Mutating a minibinder against an Aerococcus pathogenicity island protein

The target was a pathogenicity island protein from Aerococcus, possibly a single domain of it: MSNQRLIKNEIANKLKELNHLSFCDIEDIFERFEFDFIKVGTGISFPSNPNVILWTGWNSEATTLLVEVIGEYQLSFKSTEKIVYMVDGKVLPMPLARGFEYPYKTEHWLPTIIVPA

The starting design was a 94-residue minibinder: MSEEEIERLRREAAEYSREFIEEQERKVESLRLEGDEAVIRLKDGRVIRRPIRRPEGLIAYALHLAYFNPEEVKELISKSPKARAILRAFLRSR

Predicted complex (target, then binder):
Amino acid sequence: MSNQRLIKNEIANKLKELNHLSFCDIEDIFERFEFDFIKVGTGISFPSNPNVILWTGWNSEATTLLVEVIGEYQLSFKSTEKIVYMVDGKVLPMPLARGFEYPYKTEHWLPTIIVPA
Amino acid sequence: MSEEEIERLRREAAEYSREFIEEQERKVESLRLEGDEAVIRLKDGRVIRRPIRRPEGLIAYALHLAYFNPEEVKELISKSPKARAILRAFLRSR
Repeated sequence: MSNQRLIKNEIANKLKELNHLSFCDIEDIFERFEFDFIKVGTGISFPSNPNVILWTGWNSEATTLLVEVIGEYQLSFKSTEKIVYMVDGKVLPMPLARGFEYPYKTEHWLPTIIVPA
Repeated sequence: MSEEEIERLRREAAEYSREFIEEQERKVESLRLEGDEAVIRLKDGRVIRRPIRRPEGLIAYALHLAYFNPEEVKELISKSPKARAILRAFLRSR
């Protein structure tokens, strides 16, 4: 079983255990499987709204893996509160977004979790 | 940790970003540690459970306690030598 398949399986298993995942949860999985996910200066934006930033610092391989997991397991993004990421231990240094569809002129962070669709 | 170190945590919490403190007051009813999970009760009724796995998360929890419920910092430290060590290292880095 490929390392990426093992990572996807673990993401799915953790989602069953926790009922939601933060990007920090997924980074912990990447670290456990020694998967190289880091690229400074990158961002993951909501597809229809490029100034709504969901997360940062992932390389293209990690972002692609997440997109595949979302499709394979029929997952979705859901907004959450900054306190979740404060407790997780990593917050983004930018203003908070009000929602996925607000048309900002500058980058705004929408604290986001992955949930079953 | 000594009483002096706990007081330093309270000063660090008071110097924590105003945005963090204001969000806590606006949205959070309570933040409790149950085992290794933070239990976040929001004023709108939601309850969110998050494992604390990173030192930064424990520091955030301790700063919350130091600001809102300083007596509970002593309980955290007494029950967790790991928490005590992380918080002392945090204070030395400041």

All structures and binding effects described here are computed predictions, and experiments might show something different.

The site on the target had a hydrophobic patch made of Ile83, Val84, Met86 and Val87, bordered by the acidic residues Asp25, Glu27, Asp28, Glu81 and Asp88. The binder covered the patch with Phe20, Val28, Ala38, Ile40, Ile48 and Ile52, and met the acids with Lys27, Arg46, Arg50, Arg53 and Arg54. Each round of mutation started from the best design so far, called the baseline, and was compared with it.

Round 1 put valine in place of the binder's Ile40, and the design ranked about the same. On the second strand, isoleucine had rested against target Ile83 and Val84, while the shorter valine reached only Ile83. Small contact shifts elsewhere may have offset that loss. The baseline was kept.

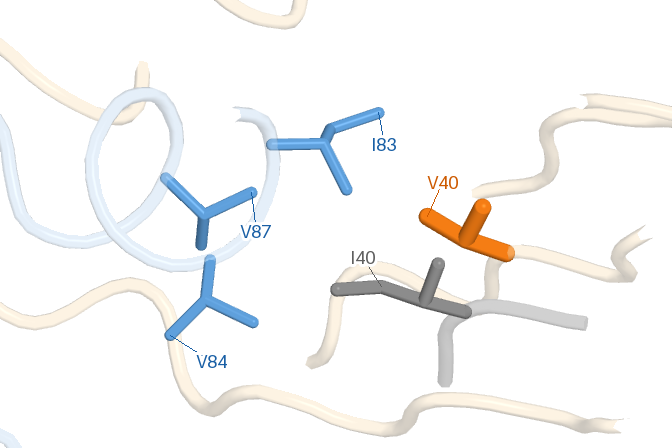
Valine in place of Ile40 beside target Ile83, Val84 and Val87, with the old side chain gray, the new one orange and target residues blue. Dashes in these pictures mark polar contacts in a single prediction; a bond that most other predictions lack is treated as absent in the text.

Round 2 combined arginine in place of Tyr16, alanine in place of Arg49 and glutamate in place of Arg53. It ranked far worse. The first two positions had only grazed the target, but Arg53, in a loop, had formed salt bridges with target Asp25 and Asp28. Glutamate instead set a negative charge near Asp28. That reversal was the likeliest cause, though it was not tested alone.

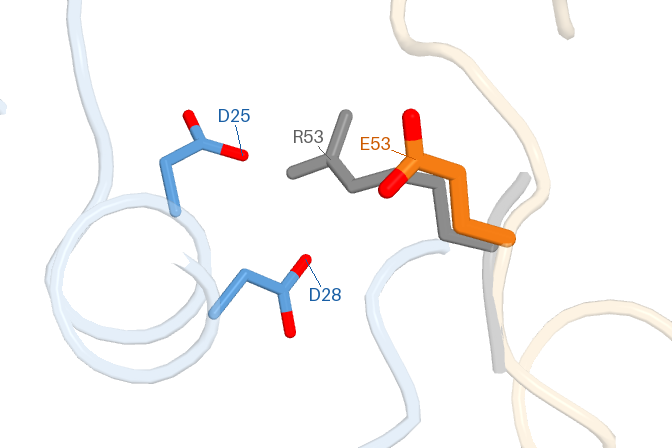
Glutamate in place of Arg53, with target Asp25 and Asp28.

With tyrosine in place of Arg50 in round 3, the modelled interface deteriorated sharply. From the third strand, the arginine had hydrogen-bonded to target His20 and Ser22, paired with Asp25 and Asp88, and lain against His20 and Val84. The tyrosine design could not be placed reliably on the target, suggesting that a rigid, neutral ring could not sustain this network.

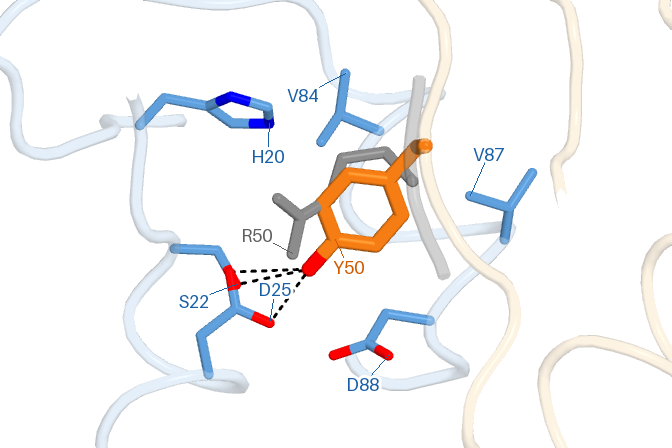
Tyrosine in place of Arg50, among target His20, Ser22, Asp25 and Asp88.

Round 4 tried serine in place of Arg50, which also ranked far worse. Again there was no dependable binding arrangement to inspect. Serine can form hydrogen bonds, but it presumably lacked the reach and charge to link the target's two aspartates.

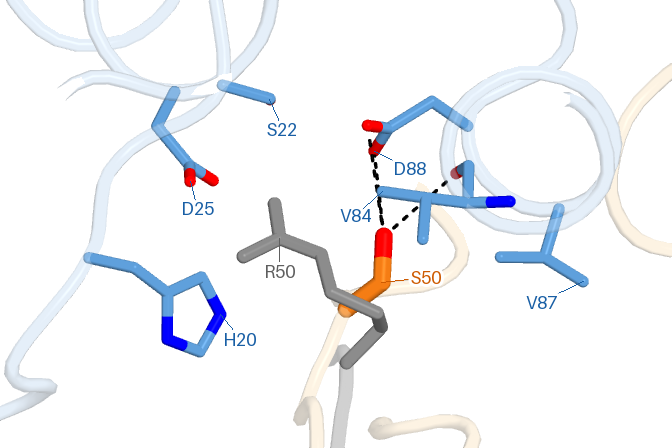
Serine in place of Arg50, with target His20, Ser22, Asp25 and Asp88.

Round 5 brought asparagine in place of Arg49, glutamine in place of Arg50 and lysine in place of Glu56, and the ranking fell a long way. Gln50 hydrogen-bonded to target His20 and Asp88 and touched Val84 and Val87, but as a neutral amide it made no salt bridges. Asn49 stayed peripheral, and Lys56, on the second helix, only brushed target Gly89, where glutamate had sat closely. Losing the charge at position 50 was a plausible cause, although the other mutations may have contributed.

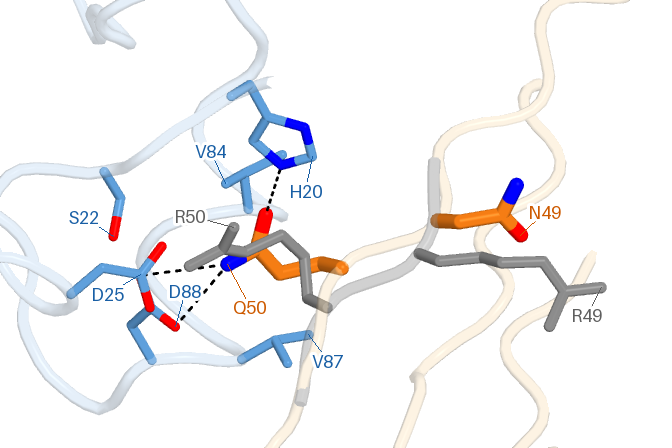
Glutamine in place of Arg50 and asparagine in place of Arg49, near target His20, Asp25 and Asp88.

In round 6, aspartate in place of Gln24, histidine in place of Lys27 and isoleucine in place of Arg54 together ranked far worse. The binder's Lys27, on the first helix, had paired with target Glu81, and its loop residue Arg54 with target Glu27 and Asp28. Gln24 had only skimmed target Ile83. The new complex was too uncertain to interpret, but removing positive charges and adding a negative one probably suited this acidic site poorly.

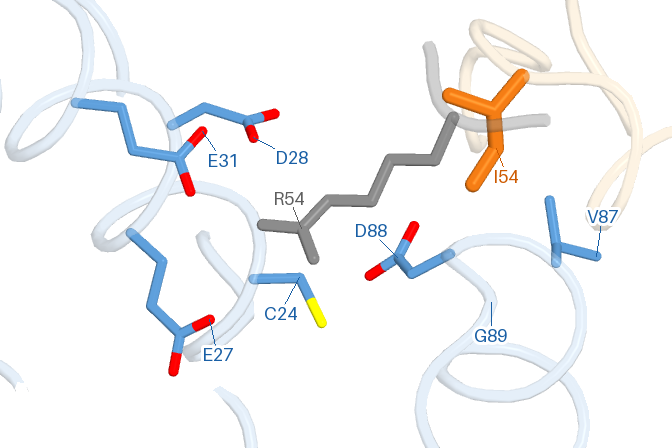
Isoleucine in place of Arg54, with target Glu27, Asp28, Glu31 and Asp88.

Round 7 used lysine in place of Ala38, phenylalanine in place of Arg46 and leucine in place of Arg50. The modelled interface deteriorated greatly. Ala38 had nestled against target Val87, Arg46 had paired with target Glu81, and Arg50 had held its polar network. No trustworthy placement emerged for the variant. The earlier single mutations suggested that losing Arg50 could have been enough, so little could be learned about the other two changes.

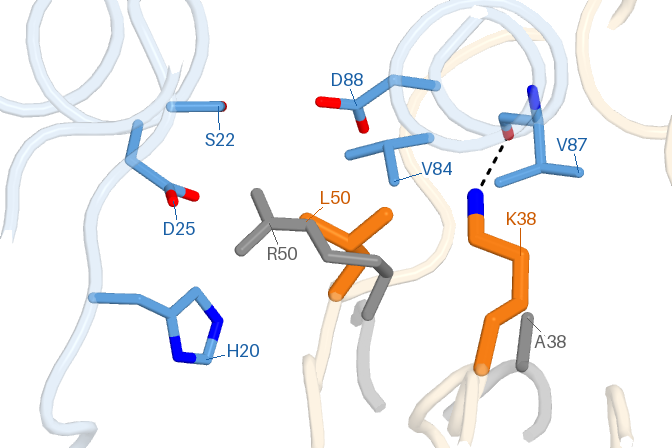
Leucine in place of Arg50 and lysine in place of Ala38, with target Asp25, Val84, Val87 and Asp88.

Round 8 introduced glutamine in place of His64, arginine in place of Glu75 and arginine in place of the binder's Lys82, leaving the ranking essentially unchanged. None of the original residues had engaged the target consistently. Gln64, on the second helix, now leaned on target Met86, while both arginines stayed out of the interface. Other contacts came and went, and the mutations were not carried forward.

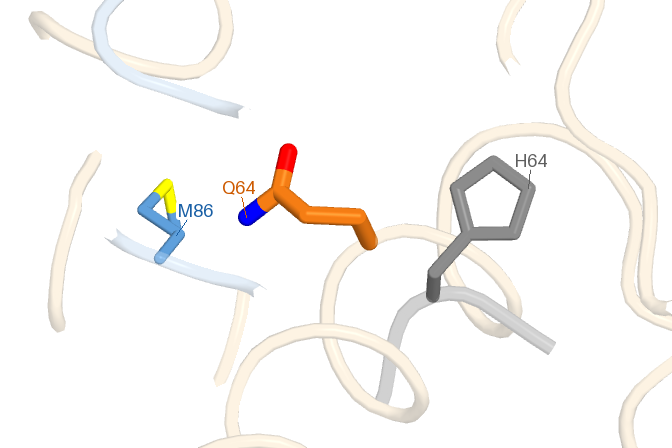
Glutamine in place of His64, next to target Met86.

Threonine in place of Arg50, lysine in place of Gly57 and phenylalanine in place of Ala60 made up round 9, which ranked far worse. On the second helix, Lys57 formed a salt bridge with target Asp88, and Phe60 spread over target Met86, Val87 and Gly89. The small residues they replaced had made only glancing contact. Thr50, however, kept none of the arginine's polar bonds, and the new contacts apparently could not compensate.

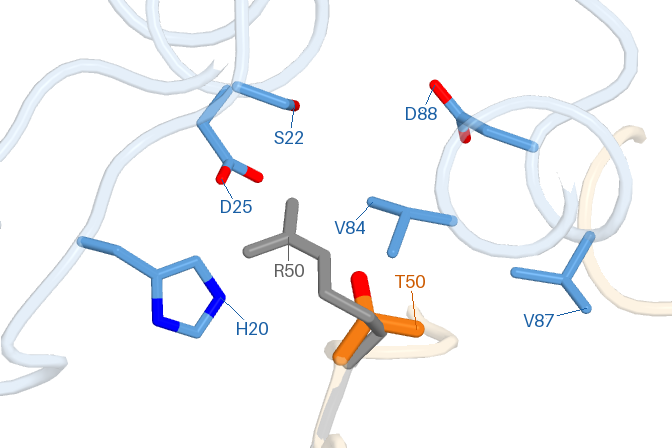
Threonine in place of Arg50, with target His20, Ser22, Asp25 and Asp88.

Round 10 put valine in place of Tyr61, and the modelled interface improved. The tyrosine, on the second helix, had made no lasting contact, whereas valine settled against target Val87. Binder Arg50 also gained contact with Val87, though it no longer lay against target His20, and binder Ile40 lost touch with target Val84. A compact hydrophobic side chain seemed to fit beside the patch better than a large ring. This design became the baseline.

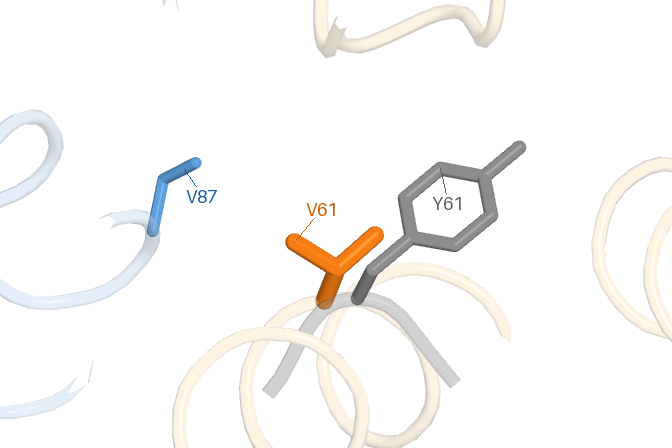
Valine in place of Tyr61, beside target Val87.

Tryptophan in place of Gly57, in round 11, ranked far worse than the new baseline. Glycine had sat just within reach of the target stretch from Met86 to Gly89. Tryptophan pressed on Gly89, but binder Ala38 and Arg50 came away from target Val87, and binder Arg54 lost its salt bridge to Asp28. The bulky ring probably wedged apart two surfaces that had been close.

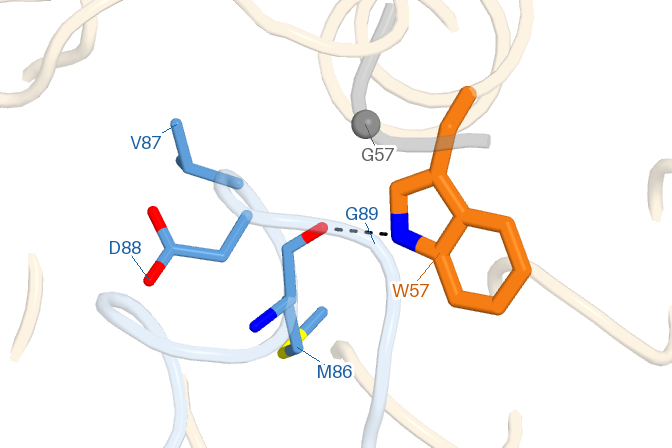
Tryptophan in place of Gly57, facing target Met86, Val87, Asp88 and Gly89.

Round 12 tested lysine in place of Arg50, and the design ranked worse. Lysine preserved the salt bridges to target Asp25 and Asp88, the hydrogen bond to Ser22 and the contacts with Val84 and Val87. The hydrogen bond to His20 disappeared, as did the pairing of binder Arg53 with Asp25. Positive charge therefore seemed to do much of the work here, with arginine's broad guanidinium group reaching more partners than lysine's single amine.

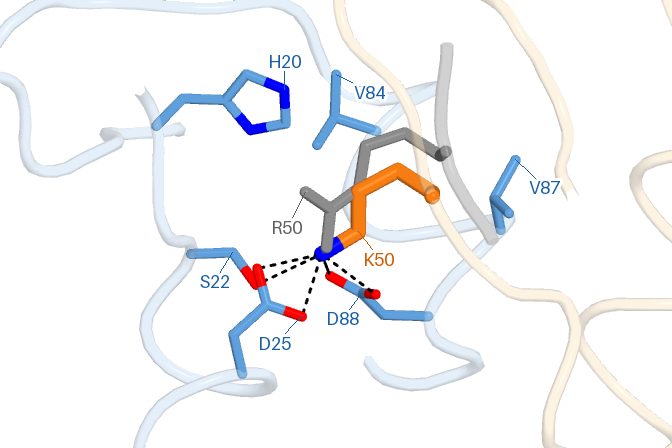
Lysine in place of Arg50, among target His20, Ser22, Asp25 and Asp88.

Round 13 had leucine in place of Lys27, histidine in place of Arg46 and glutamine in place of Arg49. The modelled interface deteriorated. Lys27 and Arg46 had both formed salt bridges with target Glu81, whereas Leu27 scarcely reached it and neither His46 nor Gln49 held a contact. Leaving Glu81 without those partners was the natural explanation, though the individual effects could not be separated.

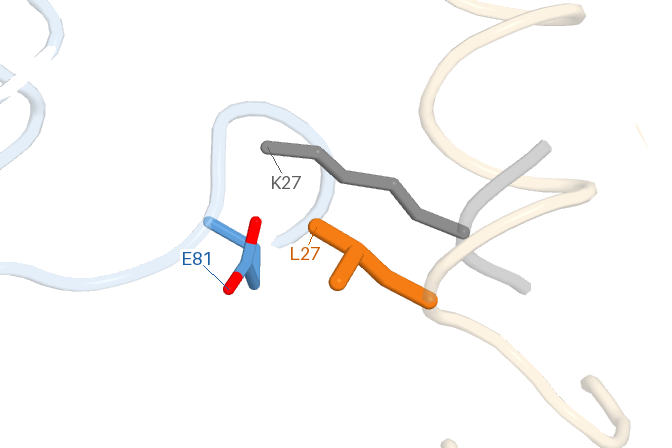
Leucine in place of Lys27, near target Glu81.

In round 14, glutamate in place of the binder's Leu31 ranked far worse. This first-strand position had lightly touched target Ile83, and afterwards it lightly touched Ile83 and Val87, so the contacts did not explain the drop. A charge beside the hydrophobic patch may have been costly, or the leucine may have supported the binder's own fold.

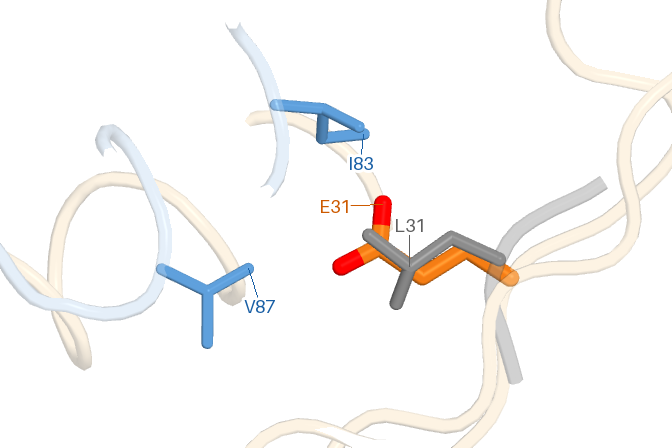
Glutamate in place of Leu31, with target Ile83 and Val87.

Round 15 combined aspartate in place of Phe20, glutamate in place of Asp36 and arginine in place of the binder's Lys82. It ranked better. On the first helix, Asp20 kept the phenylalanine's contact with target Met86 and added a salt bridge to the target's Lys82. The other two positions stayed out of the interface, while binder Asp44 came near the like-charged target Glu81. The new ion pair was a plausible source of the gain, but no variant isolated it. All three mutations entered the baseline.

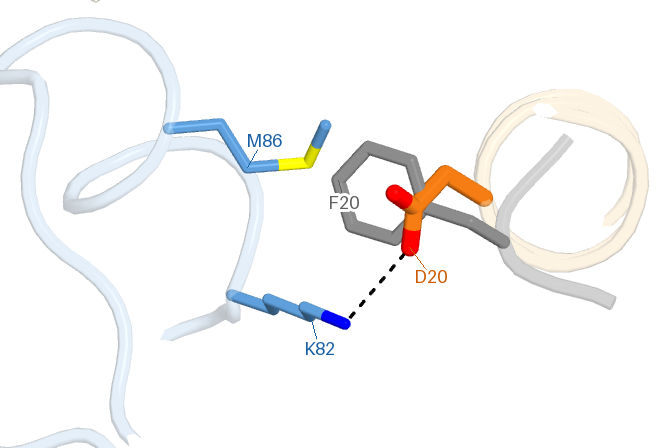
Aspartate in place of Phe20, with target Lys82 and Met86.

With leucine in place of Gly57 in round 16, the modelled interface deteriorated severely. Like tryptophan, leucine turned a faint contact with target Gly89 into a firm one, while binder Ala38 lost hold of target Val87. A new hydrogen bond from binder Gln24 to the backbone of target Ile83 did not rescue the design. Every larger residue tried at position 57 had appeared in a much poorer design, consistent with a lack of room.

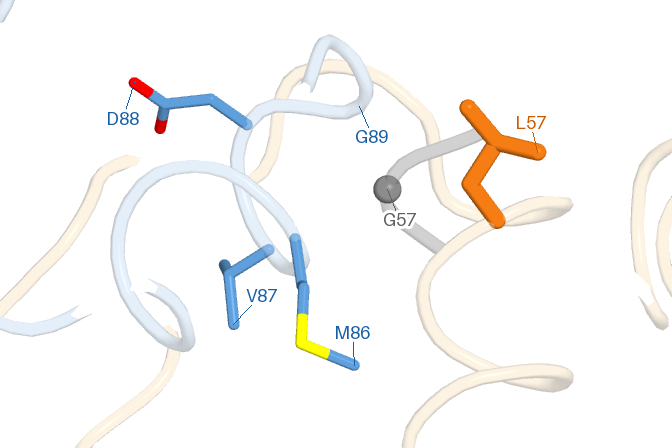
Leucine in place of Gly57, facing target Met86, Val87, Asp88 and Gly89.

Round 17 put tyrosine in place of Leu31, tyrosine in place of Ala38 and asparagine in place of Arg46, and the result ranked far worse. Tyr38 reached target Ile83 as well as Val87, but Tyr31 made no stable contact and Asn46 gave up the salt bridge to target Glu81. Binder Asp20 and Gln24 also slipped off target Met86 and Ile83, respectively. Added bulk and lost charge may both have mattered.

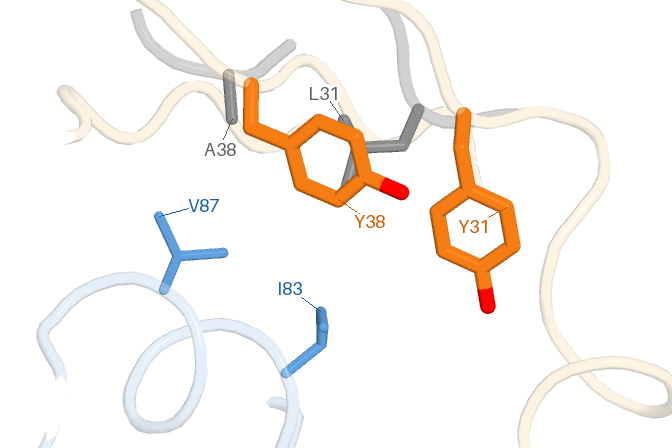
Tyrosines in place of Ala38 and Leu31, with target Ile83 and Val87.

The best design overall came from round 15 and ranked far better than the start, with a confidently predicted interface. It carried aspartate in place of Phe20, glutamate in place of Asp36, valine in place of Tyr61 and arginine in place of Lys82.

Its sequence was: MSEEEIERLRREAAEYSREDIEEQERKVESLRLEGEEAVIRLKDGRVIRRPIRRPEGLIAVALHLAYFNPEEVKELISKSPRARAILRAFLRSR

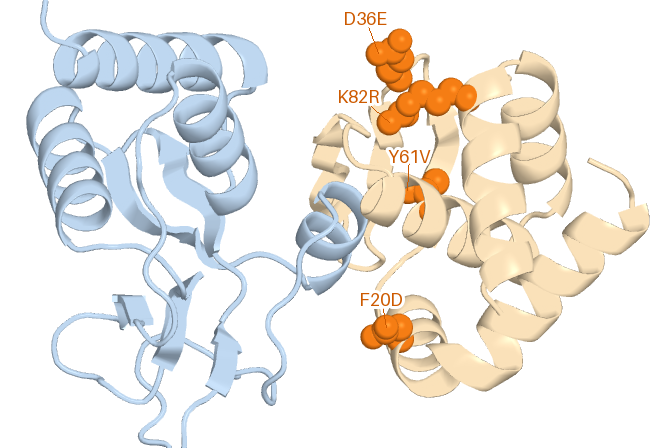
The whole final complex, with the target pale blue, the binder pale orange and the side chains that differ from the start as orange spheres.

For this target, the predictions favored a snug hydrophobic center edged with positive charge. The clearest preference was for arginine at binder position 50, linking target His20, Ser22, Asp25 and Asp88, where even lysine fell short. Evidence from combined mutations also supported Arg53 and Arg54 opposite target Asp25 and Asp28, Lys27 and Arg46 around target Glu81, and an aspartate at position 20 facing the target's Lys82.

Over the target's hydrophobic patch, the favored design used small or medium nonpolar side chains: Val28, Ala38, Ile48, Ala60 and Val61, with either isoleucine or valine acceptable at position 40. The predictions also favored keeping glycine at 57 and leucine at 31. They argued against stripping or reversing the positive charges, putting an acid at 31, and adding bulk where the two surfaces already lay close, even when that bulk made new contacts.